# Mutations in a nanobody against a Streptomycetaceae Tat pathway signal sequence domain protein

The target is a Tat pathway signal sequence domain protein from Streptomycetaceae.

Target sequence: MSRNRARLAAAGAAVALAVTGASGVAVADTAPAAPTGSAVVHENTTFLKDSAVNGLVVIPLPSATPSYDGTAGFSATFPVAGGSVNLPAYYGNVQLGGGLLFINVFTGKSAVFKQLAFSADTWQLTGVPVDGTAPVALLDPAGATTVNRAGTTQTLSAADLQVDAEGAQYVDAKLNTSFFKAGQSVGSFSLTFTAGS

Starting nanobody, numbered sequentially rather than by an antibody scheme: EVQLVESGGGVVQPGGSLRLSCAASGFTVSDYISYWYRQAAGIERELIASIRDEDSTFYVDSVKGRFTISRDNSENTMYLQMNSLRAEDTGLYYCASSKKPKRYSPDIKIYWGQGTLVTVSS

All structures and binding effects described here are computed predictions, not experimental measurements.

## Phe58Tyr

For binding to the target, Phe58Tyr is predicted to be beneficial. In CDR2 of the starting nanobody, Phe58 lies against the target's Pro88, Val147 and Arg149. Tyrosine keeps the first two contacts and exchanges Arg149 for Asn148, while the backbone of binder Ser56 gains a hydrogen bond to target Tyr90.

The ring still covers the nonpolar proline and valine, and the added hydroxyl plausibly suits the polar edge of that patch. This mutant becomes the parent sequence.

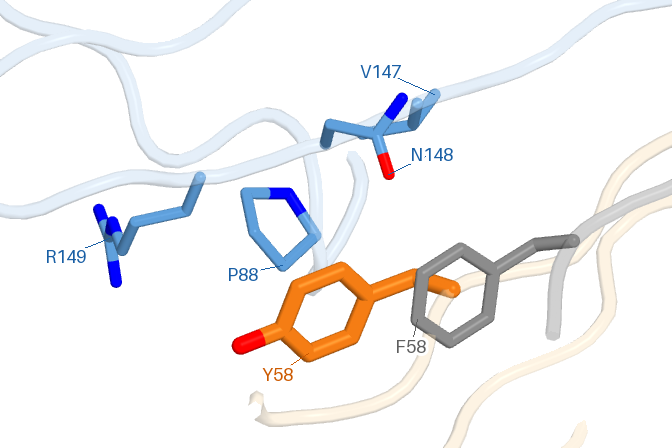
Phe58Tyr, with the old side chain in gray, the new one in orange, and target residues Pro88, Val147, Asn148 and Arg149 in blue. The close-ups each come from a single predicted structure, whose polar contacts are dashed; the text counts only contacts that most of the models share.

## Ser50Asp

Ser50Asp is expected to make the nanobody a much looser binder than the parent sequence. Ser50, in CDR2, hydrogen-bonds to the backbone of target Pro88. The mutant cannot be placed reliably on the target, so any explanation rests on the old contact.

A proline backbone offers only a carbonyl acceptor. Serine can donate to it, whereas a charged aspartate cannot and would probably be costly to bury there. Ser50 stays.

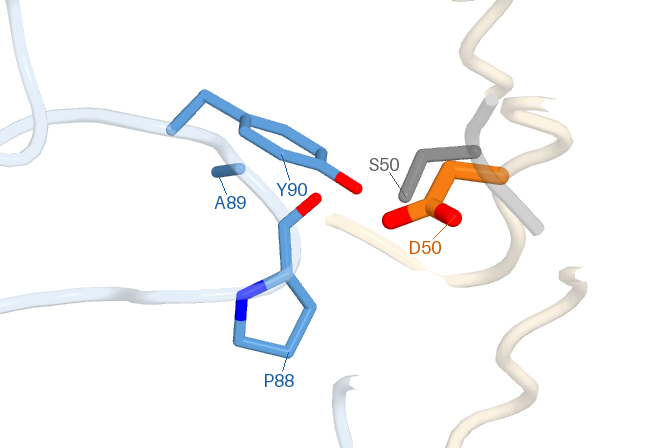
Ser50Asp beside target residues Pro88, Ala89 and Tyr90.

## Tyr58Gln and Pro101Asn

Against the target, the mutant combining Tyr58Gln and Pro101Asn is predicted to perform far worse than the parent sequence. Binder Tyr58 covers target Pro88, Val147 and Asn148, and Pro101 in CDR3 rests against target Asp121 and Thr122.

Both mutations replace a ring with a flexible polar amide, which could weaken packing at two separate places. No trustworthy complex emerges to check this, and the damage cannot be divided between them. Neither is kept.

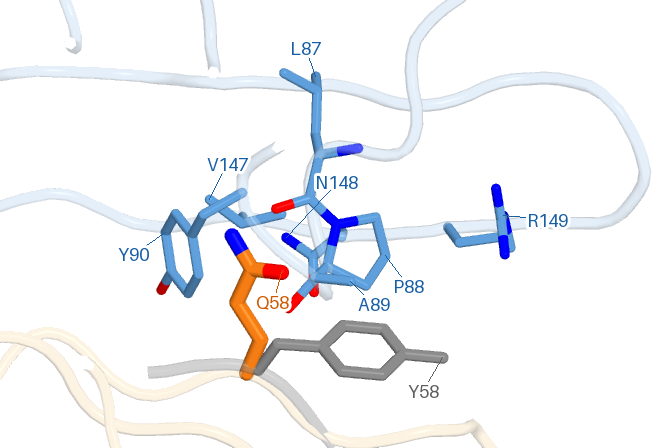
Tyr58Gln, with the mutant superimposed on the parent's pose, near target Pro88, Val147 and Asn148.

## Ser50Ile

Introduced into this binder, Ser50Ile is a large setback for predicted binding. Isoleucine removes the hydroxyl that bonds to the backbone of target Pro88, and the model finds no convincing arrangement for the complex.

A charged and a nonpolar replacement have now both fared badly. Each is larger than serine and lacks its donor group, suggesting a tight space that needs a small hydrogen-bonding side chain. The parent sequence is unchanged.

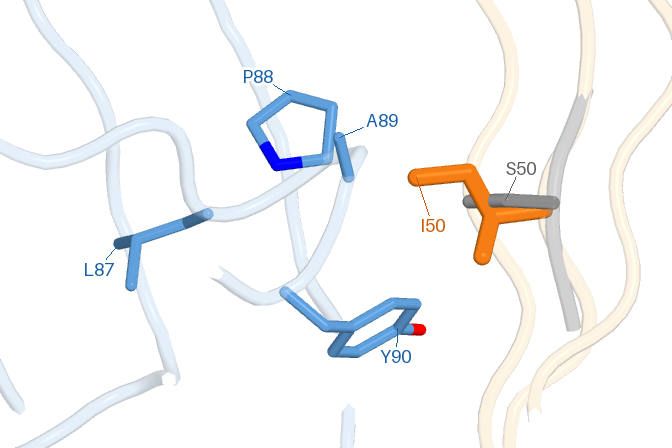
Ser50Ile, overlaid on the parent's pose, with target Leu87, Pro88, Ala89 and Tyr90.

## Tyr104Pro

As a variant of the parent sequence, Tyr104Pro is modelled as a stronger binder of the target. Tyr104, in CDR3, only grazes target Thr122, whereas proline settles against it. Contacts also appear in CDR2, where Ser50 meets target Tyr90 and Asp55 meets target Gly143.

The large aromatic side chain was apparently contributing little. Proline restricts the backbone and may hold CDR3 in a shape that lets the whole binding face sit more closely. The mutation is carried forward.

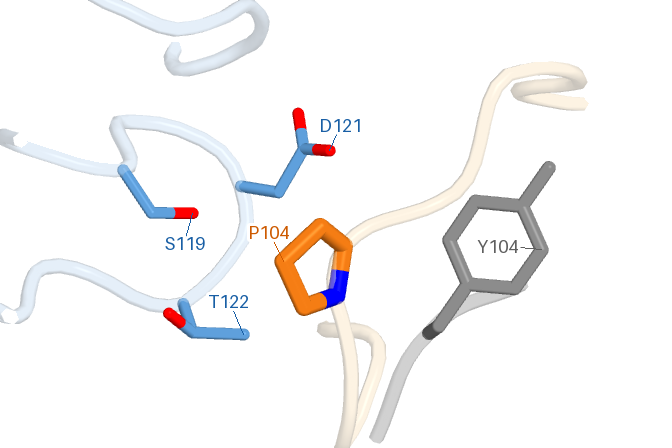
Tyr104Pro, with the previous binder superimposed on the new pose, near target Ser119, Asp121 and Thr122.

## Arg52Gln and Ser105Thr

Together, Arg52Gln and Ser105Thr are predicted to be highly detrimental to binding. Arg52 in CDR2 lies against the target's Tyr90 and Trp123, and Ser105 in CDR3 hydrogen-bonds through its backbone to target Asp121. The mutant has no dependable pose from which to read new contacts.

Glutamine lacks arginine's reach and its flat, positive guanidinium group, both well suited to aromatic neighbors. Threonine adds a branch next to a bonded backbone. This pair does not show which change matters, and both are dropped.

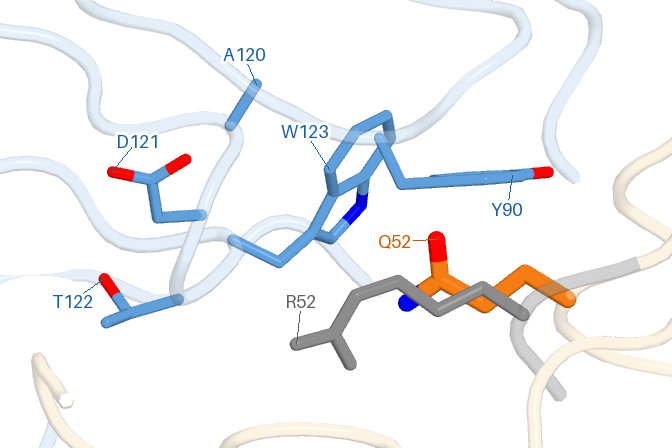
Arg52Gln with target Tyr90, Asp121 and Trp123.

## Arg52Leu

Arg52Leu is computed to make the nanobody a far looser binder than the parent sequence. Leucine still touches target Tyr90 but loses Trp123. The binder shifts on the target, and its Pro104 comes away from target Thr122.

Here position 52 is changed alone, and a hydrophobic side chain proves insufficient. Arginine probably helps set the binder's orientation by spanning both aromatic residues, perhaps with cation–π attraction. Arg52 is retained.

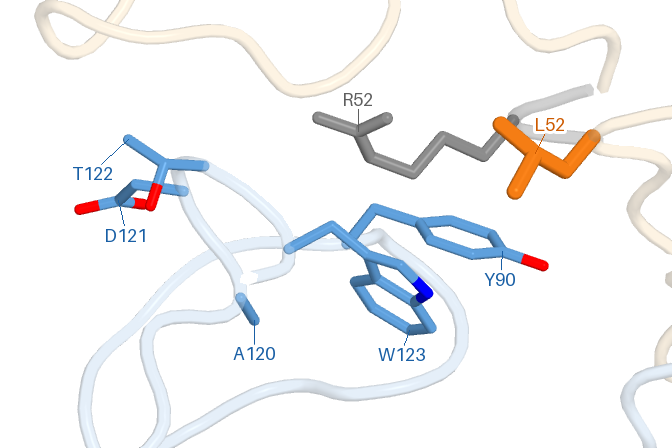
Arg52Leu among target Tyr90, Thr122 and Trp123.

## Ser56Ala

Against the target, the Ser56Ala mutant is predicted to perform better than the parent sequence. The contacts of this CDR2 residue do not change: its backbone bonds to target Tyr90, and it rests on target Thr145. The difference appears at binder Ser50, which gains two hydrogen bonds to target Tyr90, one through its backbone.

The hydroxyl at position 56 therefore seems dispensable, and a plain methyl group may let CDR2 seat more favorably. Ala56 joins the parent sequence.

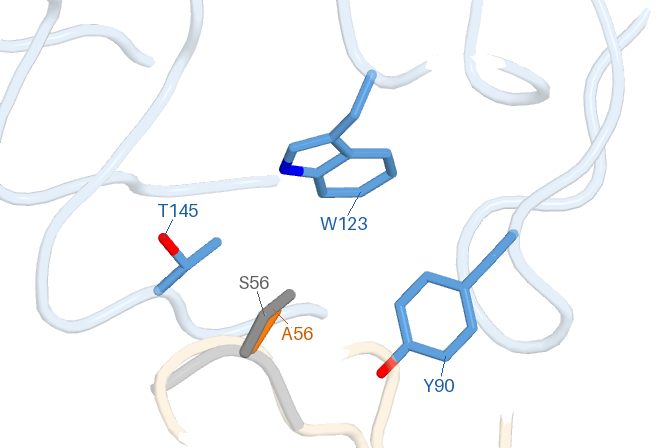
Ser56Ala next to target Tyr90, Trp123 and Thr145.

## Ser105Val

Introduced into this binder, Ser105Val is a neutral change for predicted binding. Serine and valine make the same backbone hydrogen bond from CDR3 to target Asp121. Since the main chain supplies the contact, it makes sense that a small polar side chain can give way to a branched nonpolar one. The parent sequence keeps serine at this step.

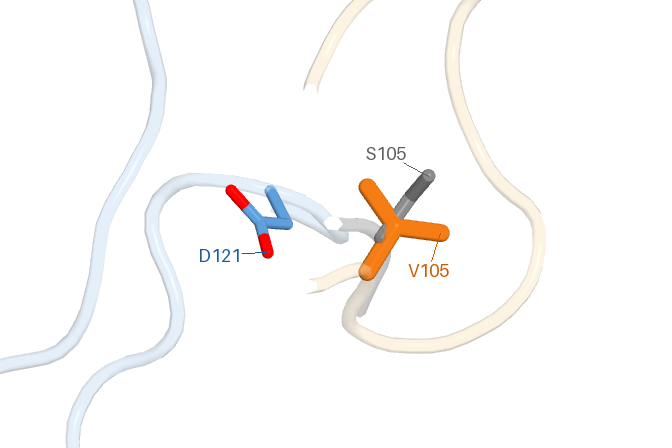
Ser105Val beside target Asp121.

## Ile33Leu

For binding to the target, Ile33Leu is computed to be neutral. Either isomer at this CDR1 position leans on target Tyr90, offering the ring a similar nonpolar surface.

The mutant loses a hydrogen bond that binder Arg52 makes to the backbone of target Asp121 in the current parent. That bond may be a minor part of what the arginine contributes. Leucine is not adopted.

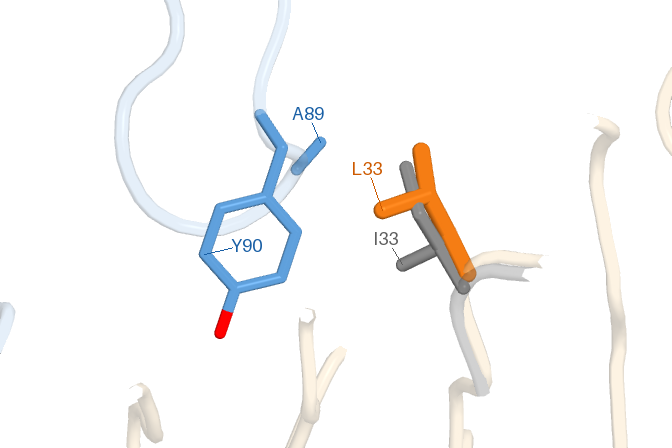
Ile33Leu with target Ala89 and Tyr90.

## Tyr58Trp

Relative to the parent sequence, Tyr58Trp is expected to give a much looser binder. Tryptophan still covers target Pro88 and Val147 but no longer meets Asn148. Binder Ser50 also loses both its hydrogen bonds to target Tyr90 and its packing against that residue.

The bulkier indole probably disturbs the seating of CDR2. With tyrosine ahead of both phenylalanine and tryptophan, the site seems to prefer a single ring with a polar tip. Tyr58 stays.

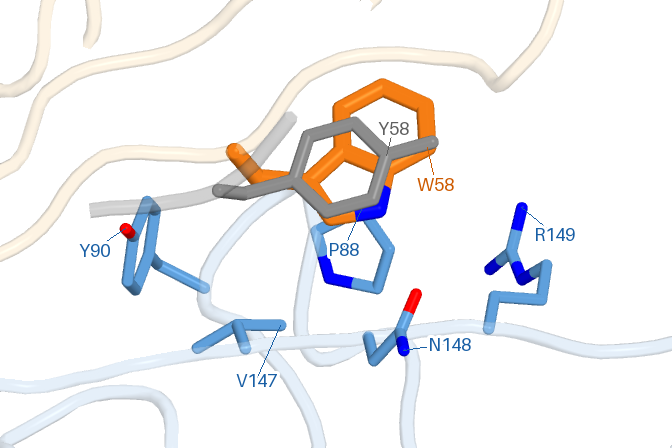
Tyr58Trp near target Pro88, Tyr90, Val147 and Asn148.

## Ile33Val and Ser105Val

The mutant carrying Ile33Val and Ser105Val is predicted to perform better against the target than the parent sequence. Binder Val33 still contacts target Tyr90, and Val105 keeps the backbone bond to target Asp121. CDR2, however, rearranges its hold on target Tyr90: Ser50 and Ala56 give up their hydrogen bonds to it, Ala56 now packs against it, and Thr57 supplies a new backbone bond.

Ser105Val alone is neutral on this same parent, so the gain appears to need Val33, either by itself or in combination. Removing one carbon in CDR1 may give the target's ring room to fit differently. Both mutations are carried forward.

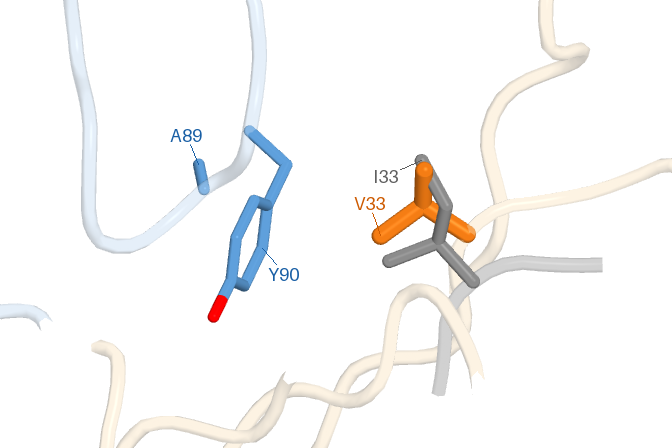
Ile33Val alongside target Ala89 and Tyr90.

## Ala56Asn and Ile108Arg

With Ala56Asn and Ile108Arg, the nanobody is modelled as about as effective a binder as the parent sequence. Asn56 keeps alanine's contacts with target Tyr90 and Thr145, reaches Trp123, and adds two hydrogen bonds to Tyr90. In CDR3, Arg108 lies against target Tyr91 as isoleucine does. Binder Asp55 and Tyr58 also pick up target Ala144 and Asn148, respectively.

The extra contacts bring no net benefit. Stripping water from the new polar groups may offset them, or the two mutations may cancel. Neither is kept.

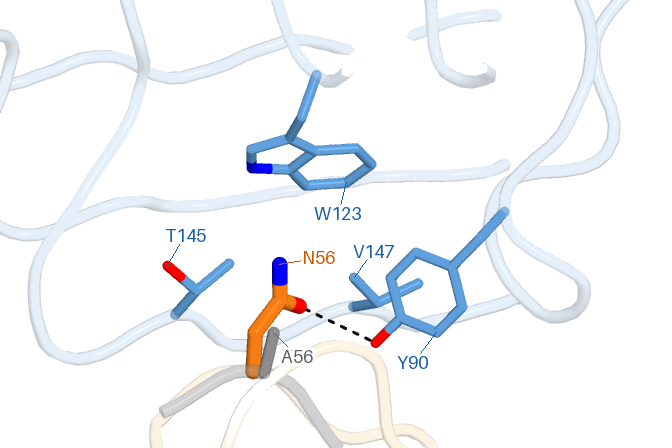
Ala56Asn among target Tyr90, Trp123 and Thr145.

## Asp55Asn

Asp55Asn is predicted to be neutral for binding. In CDR2, asparagine preserves both the contact with target Gly143 and the main-chain hydrogen bond with the backbone of target Thr145, a strand residue. The two side chains have nearly the same shape, and the negative charge appears unimportant to this pairing. Asp55 remains.

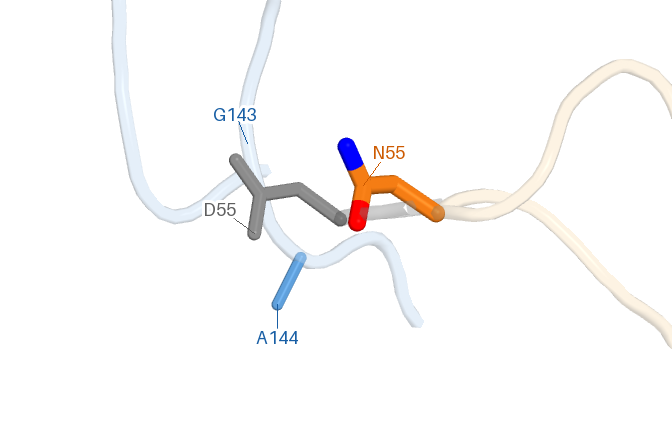
Asp55Asn next to target Gly143 and Ala144.

## Ser50Ile in the updated parent sequence

In this background, Ser50Ile is expected to make the nanobody a far looser binder. Ser50 now touches target Tyr90 as well as bonding to the backbone of target Pro88, and isoleucine again leaves the binding mode unresolved. The improvements elsewhere do not compensate, which supports a local need for a small hydrogen-bond donor. Serine is retained.

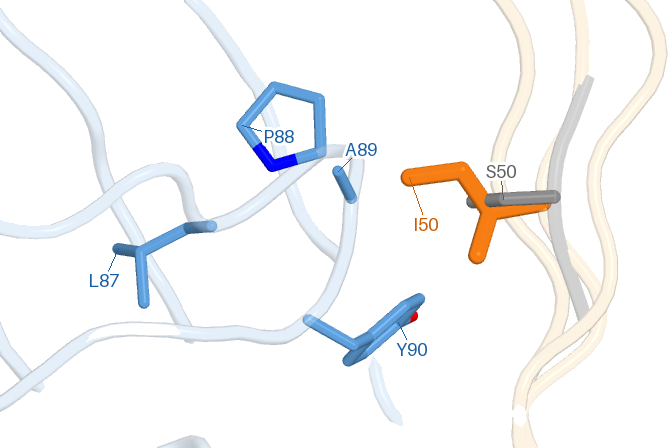
Ser50Ile, superimposed on the updated parent's pose, with target Pro88, Ala89 and Tyr90.

## Arg52Phe and Arg103Asn

Against the target, the mutant with Arg52Phe and Arg103Asn is predicted to perform much worse than the parent sequence. Binder Arg52 spans target Tyr90 and Trp123 and bonds to the backbone of Asp121, while Arg103 in CDR3 only brushes target Thr122. The mutant yields no reliable complex.

Losing Arg52 is the likelier cause, given its contacts and the result with leucine, but this pair does not isolate it. Both mutations are discarded.

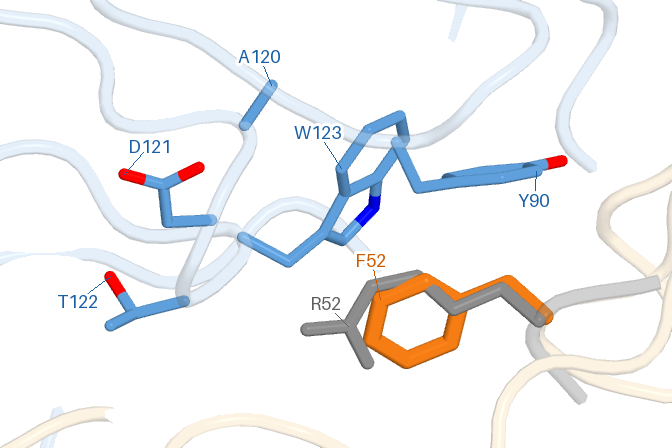
Arg52Phe with target Tyr90, Asp121, Thr122 and Trp123.

## Ile33Val, Ser56Ala, Phe58Tyr, Tyr104Pro and Ser105Val together

The best design of the series carries these five mutations. It is predicted to bind far better than the starting nanobody, and its interface is modelled with confidence.

Final sequence: EVQLVESGGGVVQPGGSLRLSCAASGFTVSDYVSYWYRQAAGIERELIASIRDEDATYYVDSVKGRFTISRDNSENTMYLQMNSLRAEDTGLYYCASSKKPKRPVPDIKIYWGQGTLVTVSS

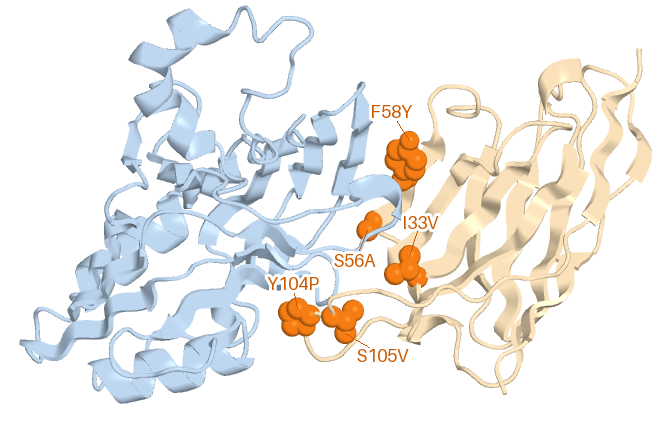
The whole final complex, with the target in pale blue, the binder in pale orange and the side chains that differ from the start as orange spheres.

## What this target wants from a binder

The predictions favor a close fit around the target's Pro88, Ala89 and Tyr90, carried chiefly by three CDR2 positions. Position 50 does best as a small serine donating to the Pro88 backbone, position 52 as an arginine spanning target Tyr90 and Trp123, and position 58 as a tyrosine over target Pro88 and Val147. Binder Tyr35 and Leu47 also meet target Ala89, and Lys64 bonds to target Asn148, although these three are never varied.

Around this core, the models favor compact side chains: alanine at 56, proline at 104, and valine at 33 paired with valine at 105. Positions 55 and 105, which hydrogen-bond through their backbones, tolerate the single mutations tried.

The changes to avoid are added bulk or negative charge at 50, loss of the arginine at 52, and tryptophan at 58. Replacing the rings at 58 and 101 together with amides is also disfavored. Additional hydrogen bonds do not by themselves improve predicted binding, and the fit around target Tyr90 appears to matter more.